# Refining a nanobody against a bacterial ArsR-type protein

The target is a bacterial HTH arsR-type domain-containing protein.

Target sequence: MKAAARKIGSVAGDLMPLDQLREAAERLKCTAHPHRLRIIEILFQGNFSVDEIASLCGLSQPATSGHLRLMEAKGLLKSQRAGRAVYYSVAAPQLKGIIDCVHALVSEI

Starting nanobody, numbered sequentially like the target: QVQLVESGGGLVQAGGSLRLSCAASRRTSSINAMAWFRQAPGKEREFVAKISIAIDFTTYGDSVKGRFTISRDNAEYLVYLQMDSLKPEDTAVYYCAAQLRWTADDPGPIEFYWGQGTQVTVSS

A model of the two together, with the target as the first chain:
Amino acid sequence: MKAAARKIGSVAGDLMPLDQLREAAERLKCTAHPHRLRIIEILFQGNFSVDEIASLCGLSQPATSGHLRLMEAKGLLKSQRAGRAVYYSVAAPQLKGIIDCVHALVSEI
Amino acid sequence: QVQLVESGGGLVQAGGSLRLSCAASRRTSSINAMAWFRQAPGKEREFVAKISIAIDFTTYGDSVKGRFTISRDNAEYLVYLQMDSLKPEDTAVYYCAAQLRWTADDPGPIEFYWGQGTQVTVSS
């Protein structure tokens, strides 16, 4: 994914415009949930259907679908239908960096 | 893009065991999952087992759960179906299938590529 050009927009010159930070914060908040972090970890390992993700996470299908739809609405995931199943994949490759940071953080605790 | 070769089919008495093998070859994309399906005469193709290659996550059809085990060799894209406690109802052509991995930036078809099948016959 390519970041938007955000070189100018504040009096400080090098700072991102607050509107861009607000949008970034909404996306980051979407990742700040243990089940959604687990879903991201799973989807970096391959393509999985909603049923498979639910099984891997130990969640009900409605709860799983709710997380997945929210993450897709925020541009983090993308879905594709295959027969009766809906499959998800990572749409924002920057999530790998977030997952790596999360792993590093908890390893130091 | 994927060629699949099944082997290990044959005739076995009820209560016996067979092990099917499937090798994937000549591919240009990563495989997401490999699976076994079967089709008995006059019936629709039935899901048997699936293994997700990266994390060895397995799922099974209800009719074979507890009796069949899917596994793989990490180095070879070689997948096995161990079939124990076989019943005459397990008689079918067994098809190996592979599903290619896709990403949001390069989405491919979410379809299984199919082998030619191997016959399994369980005598009563």

All structures here are computed, and so is every verdict on whether a replacement strengthens, weakens or maintains binding; none is measured.

## Trial 1: F57->K

F57->K, in the binder's CDR2, is predicted to be deleterious. The phenylalanine rests against target helix residues E52, S55 and L56, whereas the lysine variant yields no reliable pose. Losing the broad aromatic surface is a plausible cause, though the new contacts are uncertain. F57 stays.

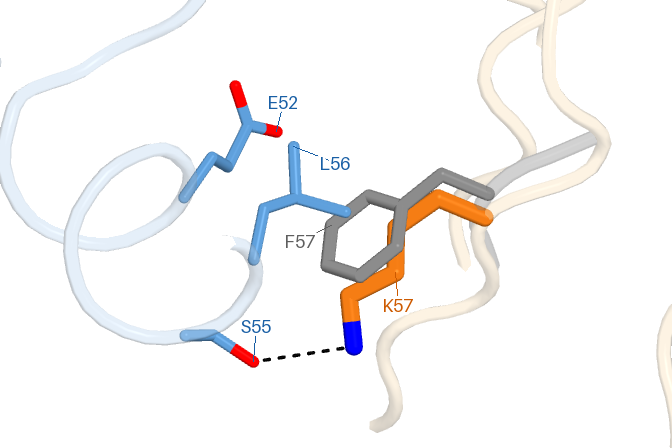
F57->K near target E52, S55 and L56, with the old side chain gray, the new one orange and target residues blue. These views use one predicted model apiece and draw its polar contacts as dashes; the text counts only contacts that most of the models share.

## Trial 2: Q99->W

With Q99->W in CDR3, computed binding goes down. The glutamine only grazes target Y87, and the tryptophan variant cannot be placed with confidence. There may be too little room for so large a ring, and Q99 is retained.

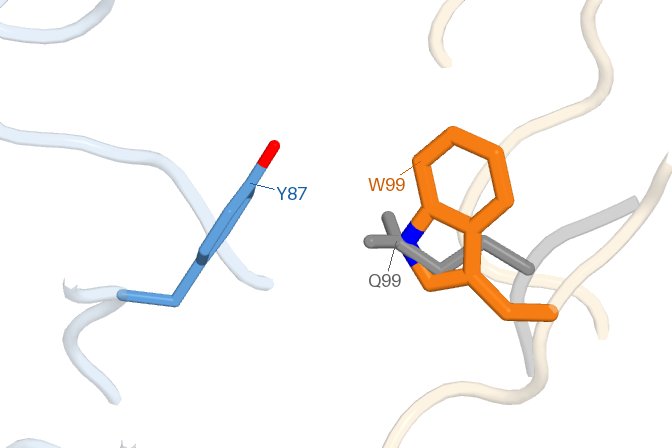
Q99->W beside target Y87.

## Trial 3: T103->H

The CDR3 replacement T103->H outperforms the starting design in silico. Threonine brushes target S89, while histidine makes no lasting contact with the target. The contacts do not explain the gain, although an effect on loop shape is possible. H103 is carried forward.

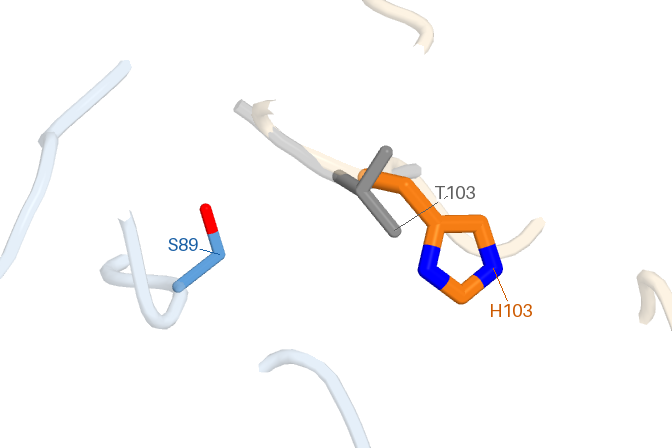
T103->H near target S89.

## Trial 4: T59->V

T59->V in CDR2 is predicted to be neutral. Both of these similarly shaped side chains just reach target E52, suggesting that the threonine hydroxyl contributes little. Elsewhere, binder G108 gains a backbone hydrogen bond to target Q80, with no net benefit. The design keeps T59.

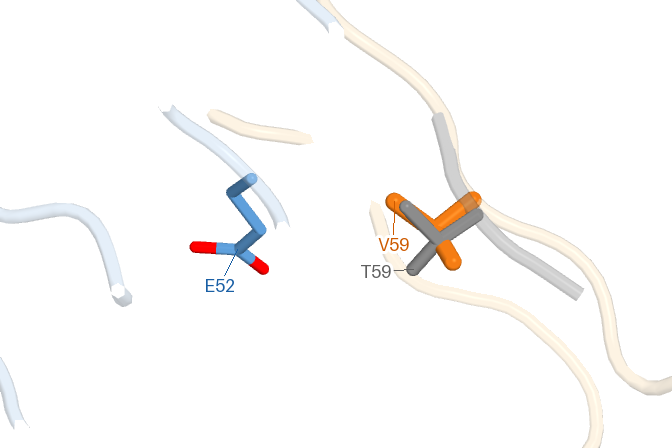
T59->V beside target E52.

## Trial 5: W102->M

Predicted affinity falls with W102->M in CDR3. Methionine preserves the backbone hydrogen bond and packing with target N47, and also lies against target Q80 and S89. However, the tryptophan's hydrogen bond to Q80 is gone, and a new one from the backbone of binder I110 to Q80 apparently does not compensate. A flexible chain probably fits this surface less well than a flat ring that can donate a hydrogen bond. W102 remains.

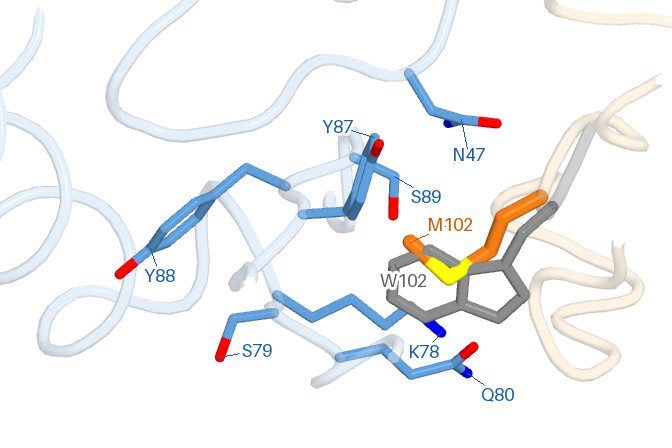
W102->M among target residues including N47, Q80, Y87 and S89.

## Trial 6: N32->D

N32->D in CDR1 is predicted to be severely damaging. Asparagine nestles against target loop residue N47 and hydrogen-bonds to its backbone. Aspartate still makes a bond to that backbone but packs against target G46 instead, while binder I110 gains a backbone bond to target Q80. Since the size hardly changes, the likely problem is a negative charge close to the loop's carbonyl oxygens. The replacement is dropped.

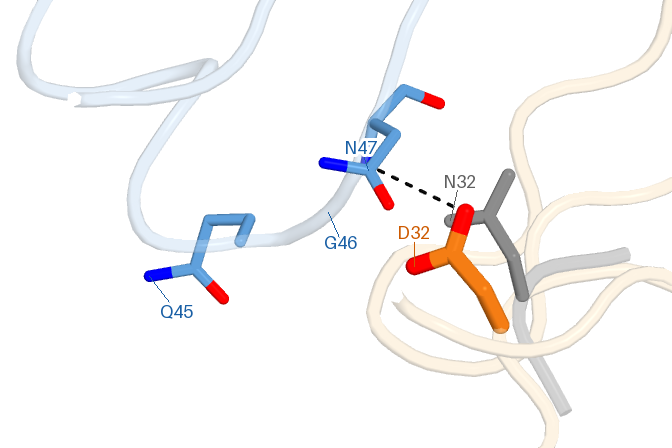
N32->D beside target Q45, G46 and N47.

## Trial 7: K50->Q

Computed binding goes down sharply with K50->Q in CDR2. The lysine forms a salt bridge with target E52 and a hydrogen bond with target Y87, linking a helix and a strand. The shorter, uncharged glutamine only skims both residues. Losing these two interactions probably accounts for the large drop, and K50 is kept.

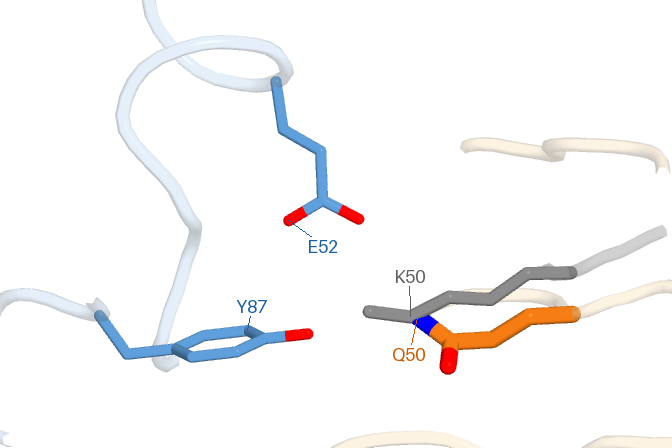
K50->Q with target E52 and Y87.

## Trial 8: A104->M

A104->M in CDR3 underperforms the best design so far in silico. Alanine sits against target K78 and A91; methionine keeps A91 but trades K78 for target P93. Binder I110 again picks up a backbone bond to target Q80. The longer side chain seems to reach past the spot that alanine fills, so the setback may reflect a poorer fit. A104 stays.

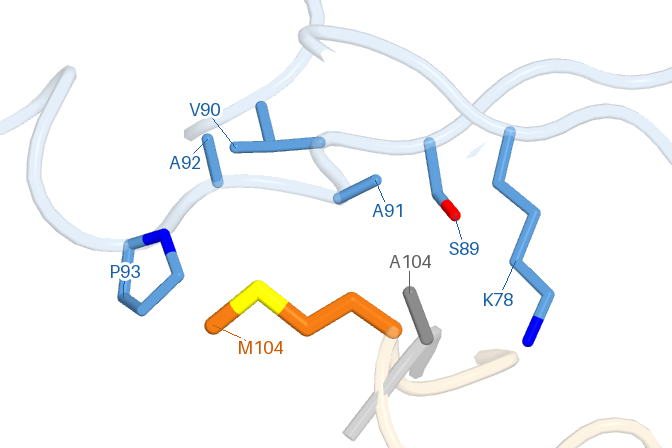
A104->M near target K78, A91 and P93.

## Trial 9: S52->H

Predicted affinity rises with S52->H in CDR2. The serine packs only against target F48. Histidine holds that contact and extends to target E52, both touching it and hydrogen-bonding to it. A polar aromatic ring plausibly suits a site where a phenyl group adjoins a carboxylate. H52 joins H103 in the best design so far.

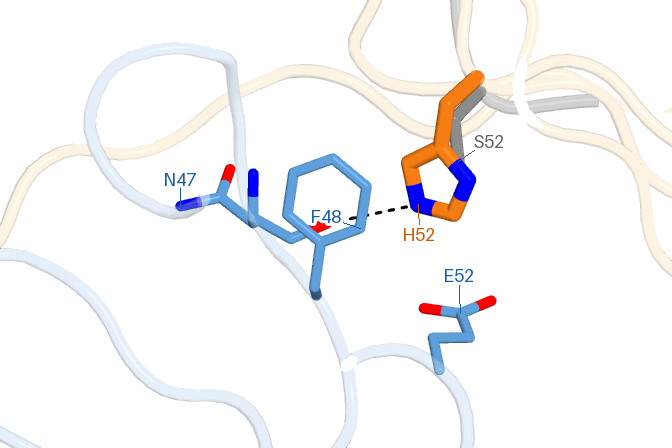
S52->H with target N47, F48 and E52.

## Trial 10: A54->N

A54->N in CDR2 is predicted to be tolerated, without a clear gain. Alanine makes only glancing contact with target Q45, whereas asparagine packs against it and hydrogen-bonds to its backbone. Binder W102 also gains contact with target Y88, but binder I55 loses target L56. These changes may cancel out, and A54 is retained.

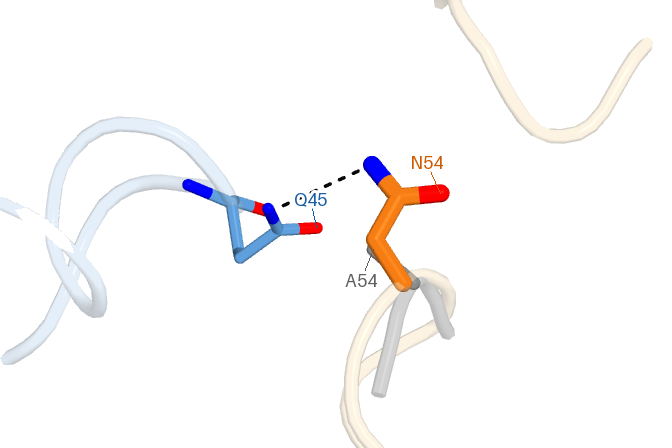
A54->N beside target Q45.

## Trial 11: F57->D

With F57->D, computed binding goes down. Of the phenylalanine's target partners, E52, S55 and L56, aspartate keeps only L56. It also brings a negative charge near E52, but since lysine fares poorly here too, loss of the aromatic ring is the simpler explanation. F57 remains.

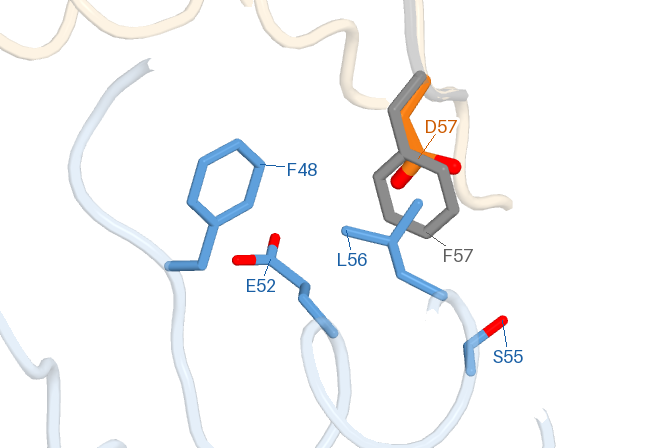
F57->D near target F48, E52, S55 and L56.

## Trial 12: A104->P

A104->P leaves predicted affinity about level. Proline keeps alanine's contacts with target K78 and A91 and adds S89. Nearby, binder W102 exchanges packing on target N47 and Y87 for K78 and S79, and gains a hydrogen bond to target Q80. Set beside the methionine result, this suggests that position 104 accommodates compact side chains. Alanine stays.

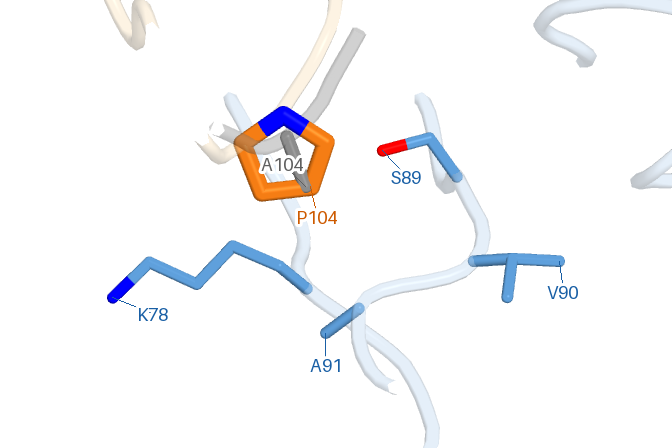
A104->P with target K78, S89, V90 and A91.

## Trial 13: E111->K

E111->K in CDR3 is predicted to be beneficial. Neither side chain makes sustained contact with the target, but binder W102 loses its packing on target Y87, gains K78 and S79, and forms a backbone hydrogen bond to target S89. The charge reversal may act indirectly, through the shape of CDR3 or longer-range electrostatics. K111 is carried forward with H52 and H103.

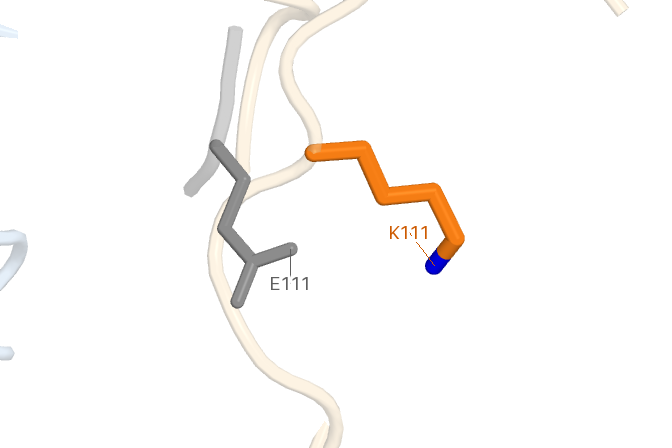
E111->K, with the old binder laid onto the new pose and no target residue close enough to draw.

## Trial 14: S29->D

In silico, S29->D in CDR1 performs about as well as the best design so far. Neither serine nor aspartate engages the target consistently, which probably explains why a negative charge matters so little here. S29 is kept.

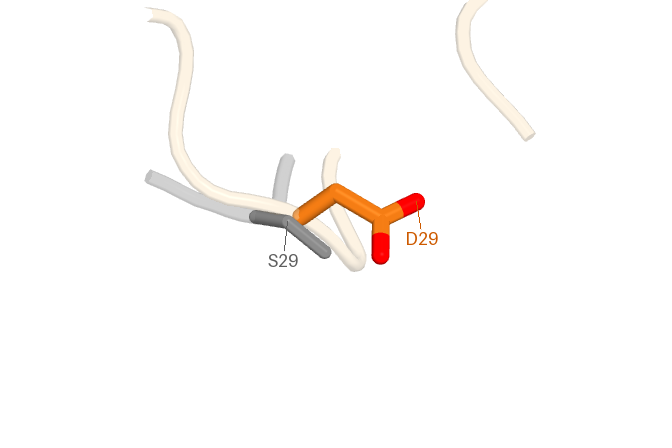
S29->D, with no target residue near enough to be shown.

## Trial 15: A54->N

Tried again, now with K111 present, A54->N is predicted to be neutral. Alanine's packing on target Q45 gives way to a hydrogen bond with that residue's backbone. Binder W102 gains target Y88, while binder I55 loses both Q45 and L56 of the target. The new bond once more seems to be offset by lost packing next door, and A54 stays.

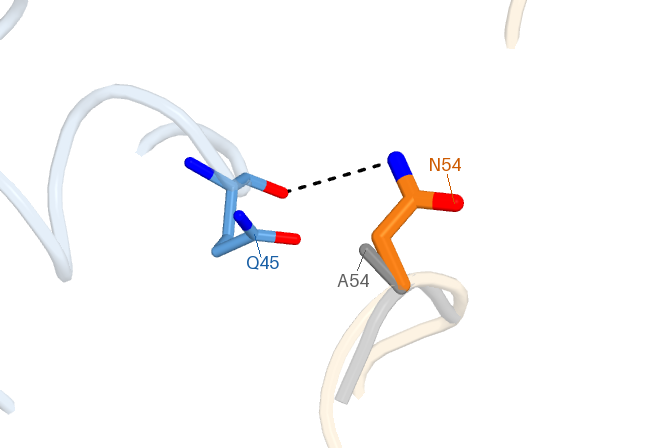
A54->N next to target Q45.

## Trial 16: N32->E

Predicted affinity falls steeply with N32->E. Glutamate preserves the packing and hydrogen bond with target N47 and adds contact with target G46. However, binder A54 loses target Q45 and binder R101 loses G46, although W102 gains target Y88. With both acidic replacements faring so poorly, negative charge is a likelier cause than length. N32 is retained.

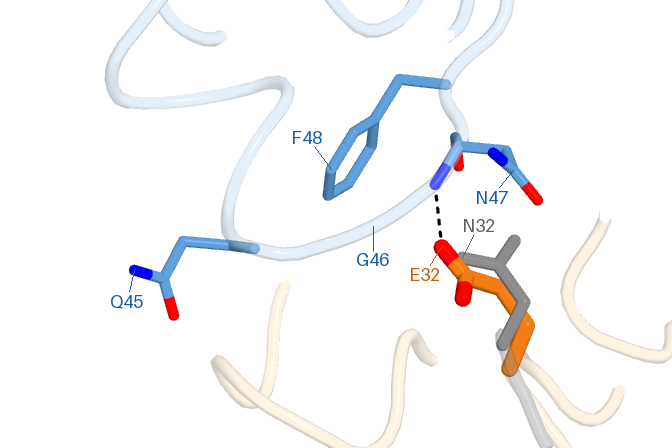
N32->E beside target Q45, G46, N47 and F48.

## Trial 17: L100->R

L100->R in CDR3 is predicted to be deleterious. Both side chains make only marginal contact with target N47, so the effect appears indirect. Binder W102 loses its backbone bond to target S89, and binder F112 loses target A82, while Q99 gains a hydrogen bond to target Y87 and W102 reaches target Y88. The leucine may help hold CDR3 in shape, and it stays.

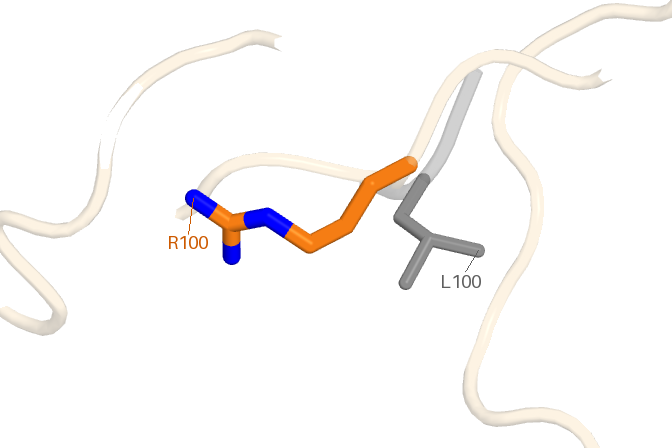
L100->R, with no target residue close enough to draw.

## The resulting design

The best design overall carries S52->H + T103->H + E111->K. Its predicted binding is far better than that of the starting nanobody, and its interface is modelled with confidence.

Final sequence: QVQLVESGGGLVQAGGSLRLSCAASRRTSSINAMAWFRQAPGKEREFVAKIHIAIDFTTYGDSVKGRFTISRDNAEYLVYLQMDSLKPEDTAVYYCAAQLRWHADDPGPIKFYWGQGTQVTVSS

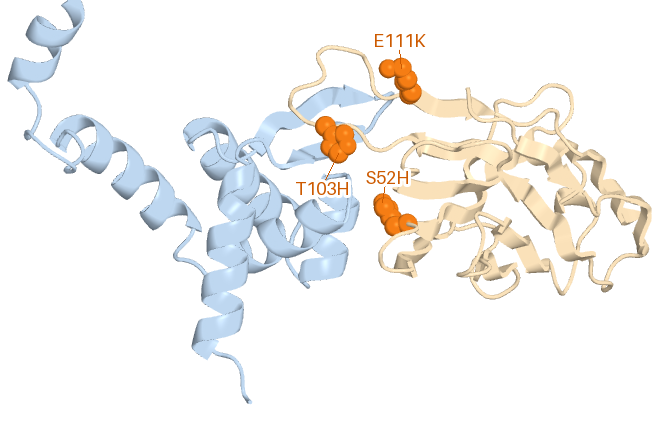
The whole final complex, with the target pale blue, the binder pale orange and the side chains that differ from the start as orange spheres.

## What this target wants from a binder

The predictions favor a neutral amide at binder position 32, against the backbone of target N47, and a lysine at 50, bridging target E52 and Y87. They also favor a histidine at binder position 52, which reaches target N47, F48 and E52. Nonpolar side chains cover the neighboring helical surface, with binder I55 on target Q45, F48 and L56, and binder F57 on target E52 and L56.

Along the target's strands, the predictions favor tryptophan at binder position 102 and a compact residue at 104. In the final model, the backbones of binder W102, A104, G108 and I110 hydrogen-bond to this region through target S89, K78 and Q80. Binder H103 and K111 help computed binding without steady contacts of their own.

The largest predicted losses come from putting an acid at binder position 32 or exchanging K50 for glutamine. Also best avoided are charged residues at 57, tryptophan at 99, arginine at 100, and methionine at 102 or 104. An added hydrogen bond, as with asparagine at 54, brings no predicted advantage when nearby packing is lost.